# Fitting a minibinder to the sheet edge of HypA

On HypA, a hydrogenase maturation factor from Bacillota, an exposed β-strand runs beside a helix, with hydrophobic side chains between them and charged ones around the rim. A 71-residue minibinder covers this surface. Its first strand pairs with the target's edge strand, its sheet faces the helix, and its second helix reaches toward neighbouring strands. All structures and binding outcomes here are computed, not measured.

Target sequence: MHELAIMQSVVNVCEREAKSRGFRRVESITLSVGAVSGIVPECLYDFFPTAAKGSVAEGARLVTHTIPASIDCPDCGYSGEISGTECPRCGGWGYKLRQGREFYIESLEVE

Starting binder: KKRIIIMIPMNKDKKDKIIEKIKEFLEEKGIEYDGALYVEENNAILILFFENSDDAKEVLEFIREILEELQ

Modelled complex:
């Protein structure tokens, strides 16, 4: 249950922030998920209720935002988004991934 | 009233410029906030706290823009 553990970690952060900042309920959680992270948002939605039960995050609205994959290509100098496997300017494979593997809490709306 | 917590991970070597830009934006808009910075070996996480959720949407859009440009 990889996704359950991920959601448990998100809930743990909510609990620590609640203790530190003195709020009692999380109304919404927005997550940033990289397009090539291997994390499927639908699975997060499925496991969240179980992970959040009994916590400050129980019943919170879960929102995901996708971080597009982007590259720096040293072969041709392209810097930007990629949707396939090749650099869109030169067709090469020698690029470096600049973003797209992230997973983090972007924001919490709290009461 | 609802409070918003924004969490901003960034590369450690780019954190000063990113934080400077965020602070300039918040000051220009007159938005009150409280902040904490956590620095790790290769990463940093800036946490911003806002007492008014209406301010947060504009800040989030700016943060996304800056992260795309500088990171």
């Amino acid at each position: 249950m990889h996704e359950l553990a991920i959601m448990q970690s998100v809930v743990n952060v909510c609990e620590r922030e609640a203790k530190s900042r003195g709020f009692r309920r999380v109304e919404s959680i927005t997550l940033s998920v990289g397009a090539v992270s291997g994390i499927v948002p639908e699975c997060l939605y499925d496991f969240f209720p179980t992970a959040a039960k009994g916590s400050v995050a129980e019943g919170a609205r879960l929102v995901t935002h996708t971080i597009p994959a982007s590259i720096d290509c040293p072969d041709c100098g392209y810097s930007g988004e990629i949707s396939g496997t090749e650099c869109p300017r030169c067709g090469g494979w020698g690029y470096k991934l600049r973003q797209g593997r992230e997973f983090y809490i972007e924001s919490l709306e709290v009461e | 009233k609802k409070r918003i917590i924004i969490m901003i991970p960034m590369n450690k070597d780019k954190k000063d410029k990113i934080i400077e830009k965020i602070k300039e934006f918040l000051e220009e808009k007159g938005i009150e906030y409280d902040g904490a910075l956590y620095v790790e070996e290769n990463n940093a996480i800036l946490i911003l706290f806002f007492e008014n959720s209406d301010d947060a949407k504009e800040v989030l859009e700016f943060i996304r823009e800056i992260l795309e440009e500088l990171q």

Each mutant changes binder residues in the running best and is compared with it. The contact partners named belong to the target.

## The target helix and the strand beside it

The first mutant combines Lys1Asn and Ala36Lys. Lys1 grazes target Val110, while Ala36 has no lasting contact. The sequence containing both is predicted to bind more tightly and becomes the running best. Asn1 still only grazes Val110, but Lys36 hydrogen-bonds to target Ser20, despite lying near the positive Arg21. That added reach is the likelier source of the gain.

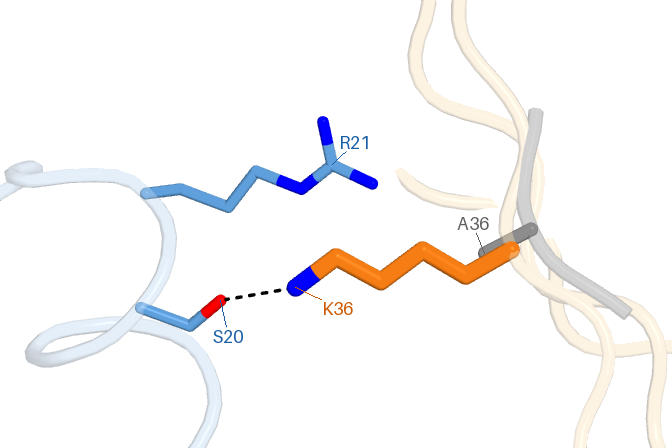
Ala36Lys beside target Ser20 and Arg21, with the old side chain gray, the new one orange and target residues blue. Here and below, any dashes link polar atoms that lie close in one sampled model; the text follows the consensus of the predictions, so the two can differ.

Met7 nestles against target Val13, Glu17 and Ile105, and Phe49 leans on Arg21. When Met7Lys and Phe49Trp are introduced, predicted binding is greatly weakened. Lys7 keeps its backbone bond to Glu106, but of those three neighbours retains only Val13, while Trp49 adds Phe23. Putting a charge in a greasy pocket is probably costly, though the bulky tryptophan may share the blame.

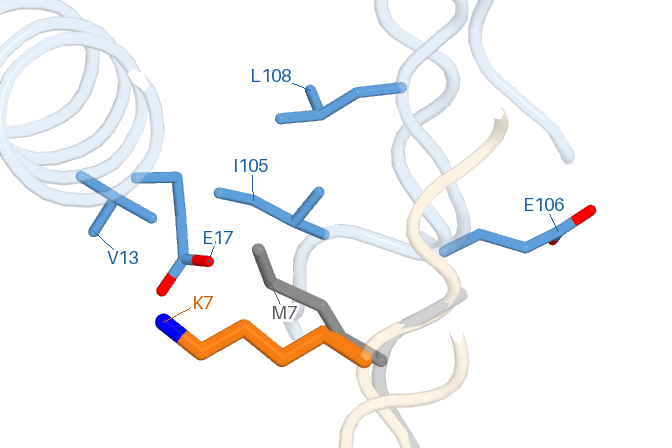
Met7Lys among target Val13, Glu17, Ile105, Glu106 and Leu108.

Met7Phe alters the same pocket residue, and Leu60Asp replaces a leucine resting on target Glu106 and Ser107. This variant is predicted to leave the binder about as able to bind as before, and is not kept. Phe7 meets Val13, Ile105 and Leu108. Asp60 loses contact, and binder Arg64 gives up its bonds to His65 and Glu106. A better-filled pocket may be offsetting those losses.

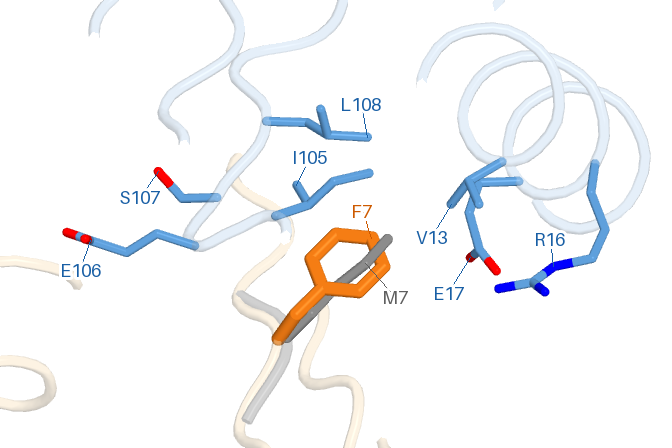
Met7Phe with target Val13, Glu17, Ile105 and Leu108.

Lys2Glu reverses the charge of a residue salt-bridged to target Glu27, and comes with Phe49Trp at the Arg21 contact. The pair leaves the predicted hold far looser, and the model cannot place the binder reliably. Glu2 would face an acidic patch, a plausible source of repulsion, but Trp49 has now appeared in two poor mutants and is also suspect.

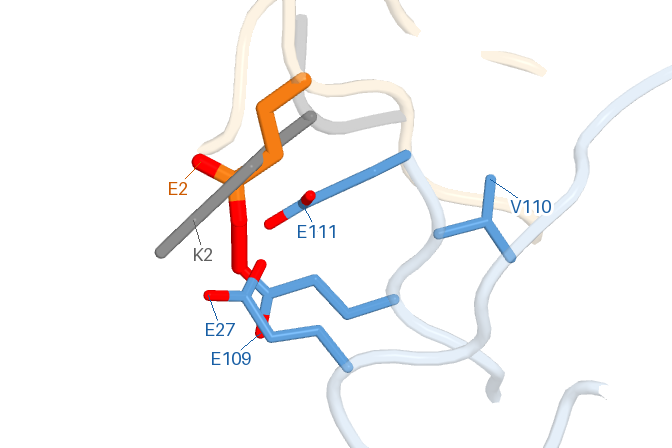
Lys2Glu near target Glu27, Glu109, Val110 and Glu111.

## Around target Arg21 and Tyr104

Asp34Asn and Phe49Tyr alter two partners of target Arg21, one forming a salt bridge and the other lying against it. With these changes, the complex is predicted to stay about as stable, and the running best stands. Asn34 merely brushes Arg21, while Tyr49 keeps its contact and hydrogen-bonds to Glu17. The new bond may compensate for the lost bridge.

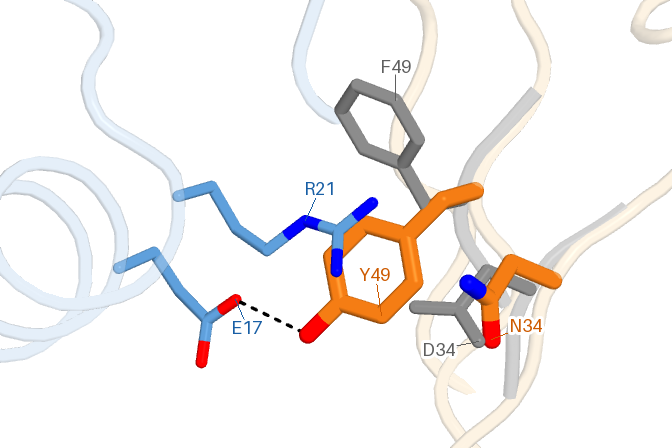
Phe49Tyr and Asp34Asn beside target Glu17 and Arg21.

Pro9 sits against target Tyr104, and the next mutant pairs Pro9Trp with Asp34Gln at the Arg21 bridge. Put simply, the binder is predicted to stick far less tightly. No trustworthy arrangement emerges, so contacts cannot explain the result. Tryptophan may be too large for this spot, and glutamine lacks the charge that attracts arginine.

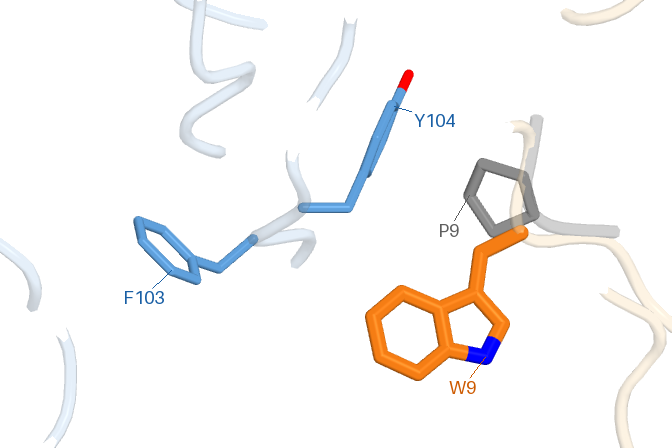
Pro9Trp, laid onto the earlier design's pose, with target Phe103 and Tyr104.

Pro9Ser revisits that proline, together with Leu67Met, whose leucine just reaches target Tyr104. The sequence containing them is predicted to bind much more loosely. Ser9 only skims the tyrosine, and Met67 makes no consistent contact. Proline's rigid, nonpolar ring probably suits the aromatic surface better than a small polar group does.

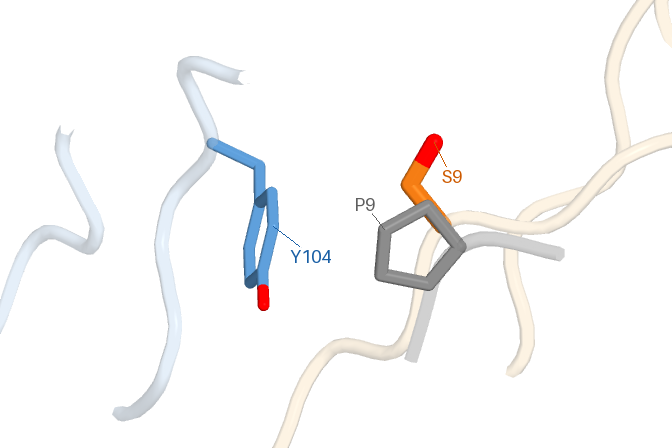
Pro9Ser beside target Tyr104.

## The binder's second helix and sheet face

Leu60 rests on target Glu106 and Ser107, while Arg64 bonds to His65 and forms a salt bridge with Glu106. When Leu60Asp and Arg64Lys are introduced, predicted binding is weakened. Lys64 preserves the bridge but misses His65, and Asp60 brings negative charge near Glu106. Both Asp60 mutants lose the His65 bond, suggesting that an acid unsettles this corner.

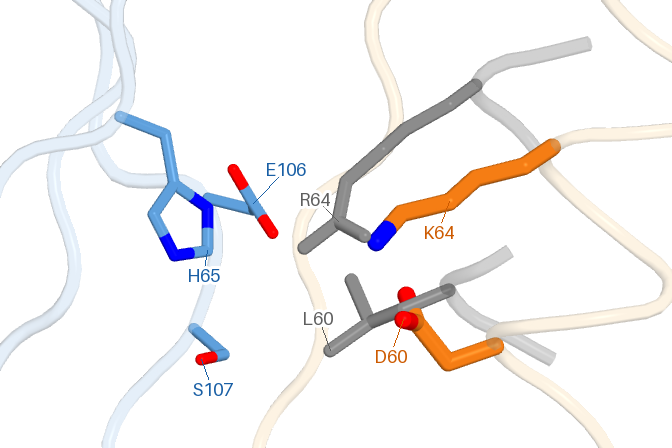
Arg64Lys and Leu60Asp with target His65, Glu106 and Ser107.

Ile5Tyr replaces a residue touching target Phe23 and Leu108, and Glu68Asp shortens one that makes a backbone hydrogen bond with Arg98. This variant is predicted to be far less able to bind. Yet Tyr5 adds contact with Arg21 and a hydrogen bond to Glu17, and Asp68 forms a salt bridge with Arg98. These contacts do not explain the drop, though tyrosine may crowd a site suited to isoleucine.

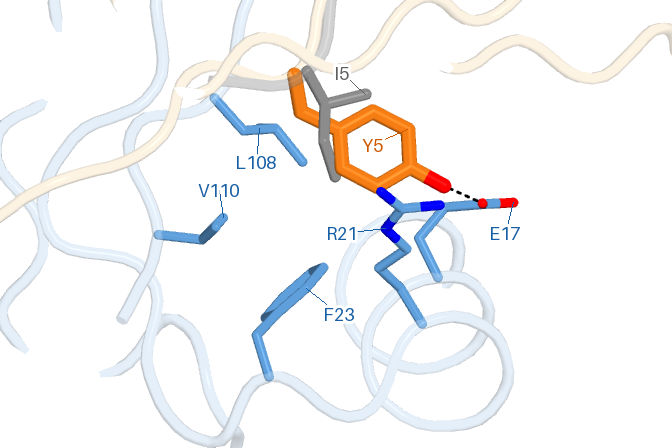
Ile5Tyr among target Glu17, Arg21, Phe23, Leu108 and Val110.

Asp34Asn returns with Lys36His, altering the bridge to target Arg21 and the hydrogen bond to Ser20. Together they leave the predicted hold looser. Asn34 loses touch with the target, and His36 only brushes Arg21. Asn34 was tolerated alongside Tyr49, but here nothing appears to replace the missing polar bonds.

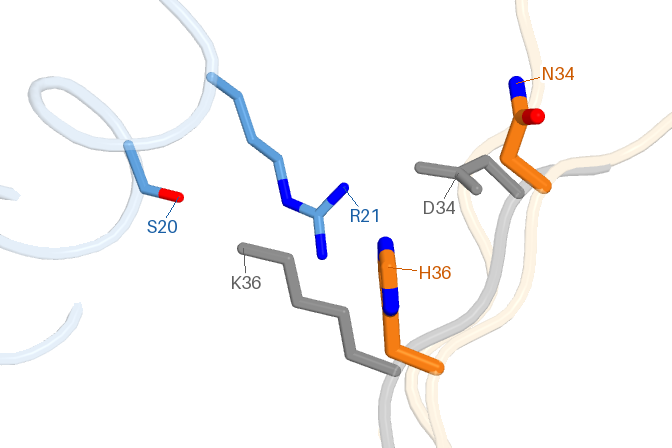
Lys36His and Asp34Asn near target Ser20 and Arg21.

Pro9Ala and Ile47Val trim the proline against target Tyr104 and an isoleucine that lightly touches Arg16 and Glu17. Owing to these changes, the modelled complex weakens sharply. Ala9 still meets Tyr104, while Val47 falls out of reach. Such small contact differences hardly account for the loss. Every mutant lacking Pro9 has fared badly, so its backbone rigidity may matter, although it is never changed alone.

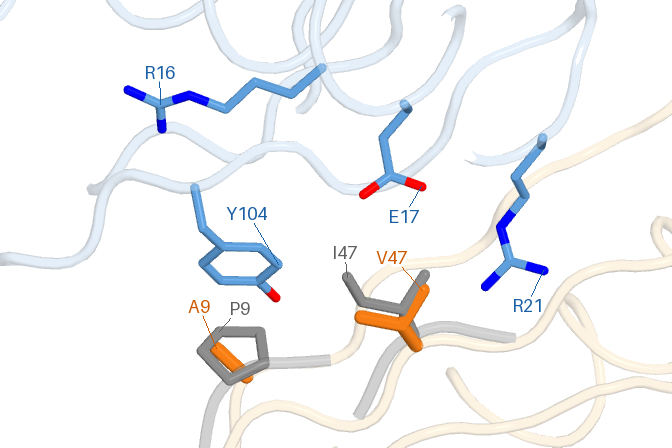
Pro9Ala and Ile47Val with target Arg16, Glu17, Arg21 and Tyr104.

## Along the paired strands

Arg3 bonds to target Val110 through its backbone, and Met7 occupies the pocket by Val13, Glu17 and Ile105. Arg3Gly with Met7Phe is predicted to make the binder stick more tightly, and this becomes the running best. Gly3 keeps the backbone bond, and Phe7 adds Leu108 to methionine's contacts. Elsewhere, binder Ile5 reaches Val110, Lys36 bridges to Glu17, and Lys2 moves from Glu27 to Glu111. The ring probably fills the pocket better, though glycine may also help the strand settle.

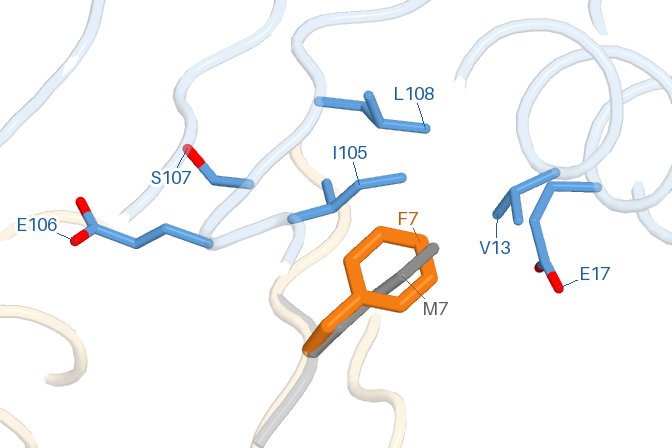
Met7Phe among target Val13, Glu17, Ile105 and Leu108.

Gly3Trp and Ile4Arg come next, at the backbone link to target Val110 and the neighbouring contact with Glu109. The resulting sequence is predicted to bind far more loosely. Trp3 lies against Phe23 and Val110, and Arg4 forms a salt bridge with Glu109. These attractive-looking contacts leave the decline unexplained, but the added bulk could strain the strand pairing.

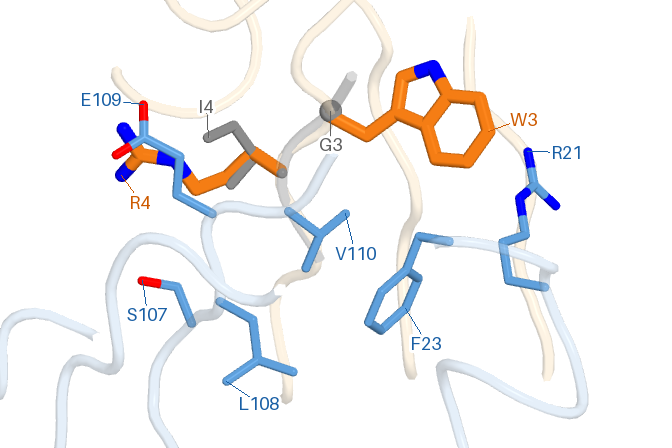
Gly3Trp and Ile4Arg with target Phe23, Leu108, Glu109 and Val110.

In the running best, Glu68 hydrogen-bonds to target Ser70, bridges to Arg98 and touches Gln99, while Asp34 pairs with Arg21. When Asp34Gln and Glu68Tyr are introduced, predicted binding is severely weakened. The binder shifts: Gln34 loses contact, Tyr68 lies against His65, Phe7 leaves Val13, and Lys36 releases Glu17 and Ser20. The two acids probably help hold opposite sides of the interface in place.

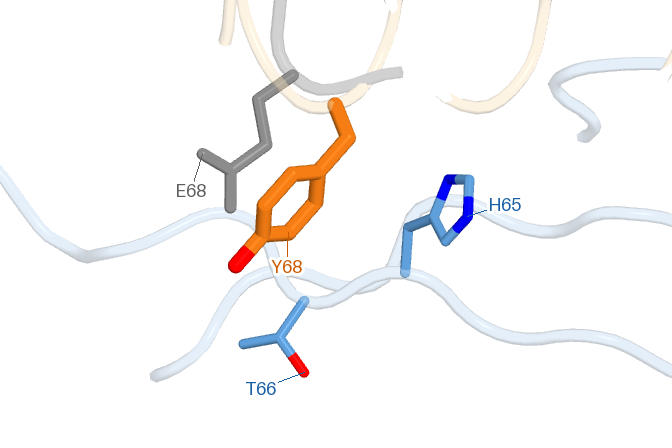
Glu68Tyr near target His65 and Thr66, with the old binder laid onto the new pose.

Phe7Leu and Phe49Glu replace the ring in the hydrophobic pocket and the ring against target Arg21. This variant is predicted to be much less able to bind. Glu49 gains a salt bridge with Arg21, but Leu7 reaches neither Val13 nor Glu17, and binder Ile5 loses side-chain contact with Leu108. An exposed charge pair seems a poor trade for close hydrophobic packing.

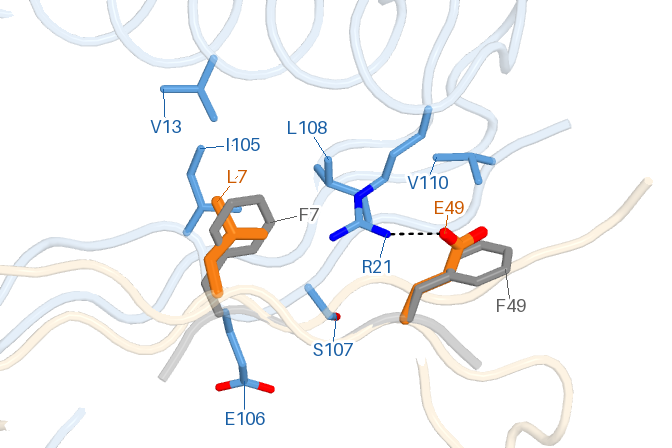
Phe7Leu and Phe49Glu with target Val13, Arg21, Ile105 and Leu108.

Lys2 now lies against target Glu111, and Ile5 against Phe23, Leu108 and Val110. Lys2Val with Ile5His leaves the predicted hold much looser, with no dependable placement of the binder. Histidine is probably too polar for that cluster, and valine removes a positive charge near the target's acids. Either could be responsible.

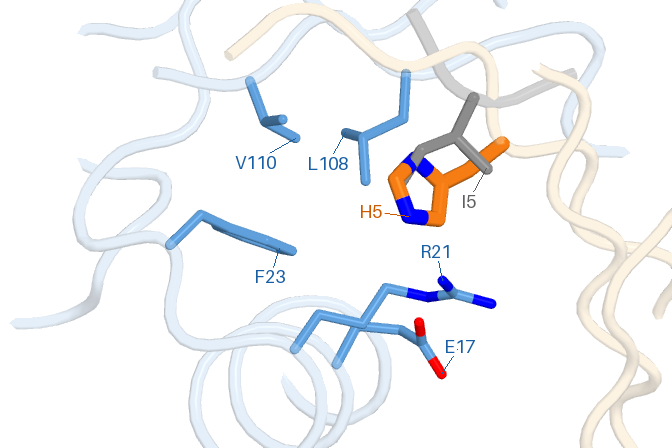
Ile5His near target Glu17, Arg21, Phe23, Leu108 and Val110.

## The rim of the interface

Ile4Val shortens a side chain touching target Glu109, and Tyr38Glu replaces one that grazes Glu17. Owing to this pair, the modelled complex strengthens, giving a new running best. Val4 lightly touches Ser107, Leu108 and Glu109, while Glu38 sits near the similarly charged Glu17. Binder Ile5 gains Arg21, and Lys36 loses Ser20. The contacts offer no clear explanation, though smaller side chains might let the sheet sit closer.

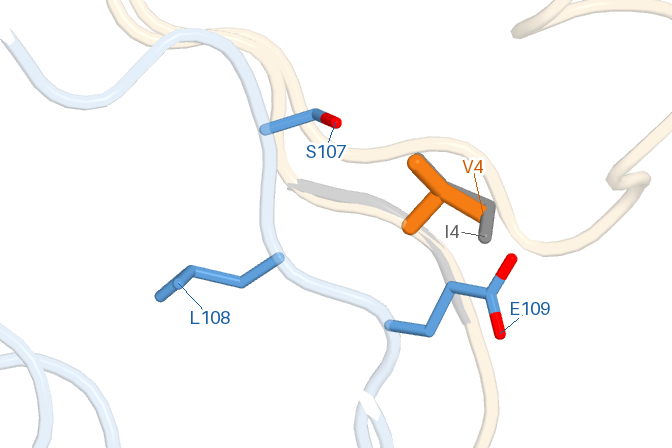
Ile4Val beside target Ser107, Leu108 and Glu109.

Arg64Asn alters the link to target His65 and Glu106, and Leu67Tyr enlarges the binder residue resting on the target's Ile67. Put simply, this mutant is predicted to stick about as before, and is not kept. Asn64 loses contact, while Tyr67 keeps Ile67, adds Gln99 and hydrogen-bonds to Glu102. Binder Glu68 and Gln71 also shed contacts, so gains and losses probably cancel.

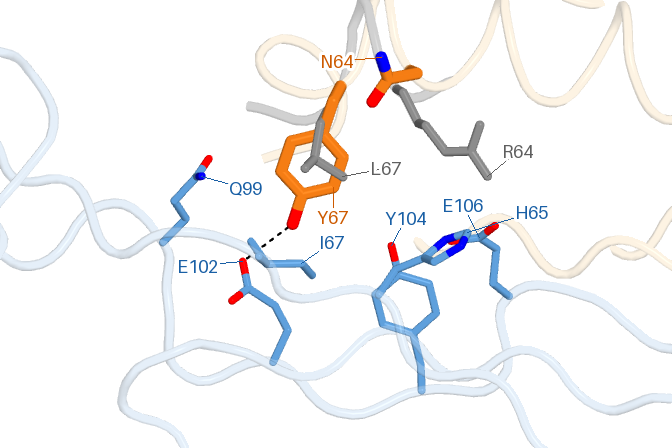
Leu67Tyr and Arg64Asn with target His65, Ile67, Gln99, Glu102 and Glu106.

## What the HypA surface asks for

The best design carries Lys1Asn, Arg3Gly, Ile4Val, Met7Phe, Ala36Lys and Tyr38Glu. It has a confidently modelled interface and is predicted to bind far better than the starting binder.

Final binder: NKGVIIFIPMNKDKKDKIIEKIKEFLEEKGIEYDGKLEVEENNAILILFFENSDDAKEVLEFIREILEELQ

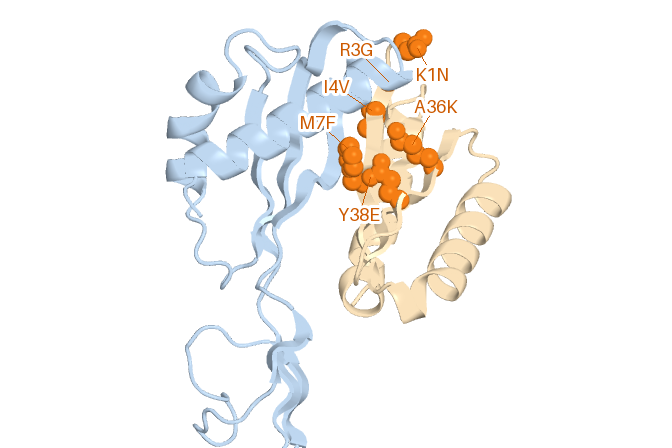
The final complex, with the target pale blue, the binder pale orange and side chains that differ from the start as orange spheres.

Because changes came in pairs, individual preferences remain inferences. The predictions favor a binder strand whose positions 3, 5 and 7 make backbone bonds to target Val110, Leu108 and Glu106. That strand does best with compact residues at 3 and 4, isoleucine at 5, phenylalanine filling the pocket at 7, and proline at 9 against Tyr104.

Facing the target helix, they favor Asp34 for Arg21, Lys36 for Glu17, and phenylalanine or perhaps tyrosine at 49. On the binder's second helix, Leu60 and Arg64 suit target Glu106, and Glu68 suits Ser70 and Arg98. Arg64 appears dispensable when Tyr67 supplies other contacts.

The predictions argue against polar or charged side chains at 5 and 7, extra bulk at 3 and 49, replacing Pro9, and acids at 2 or 60. On this surface, a new salt bridge seems unlikely to make up for a poorer fit along the paired strand.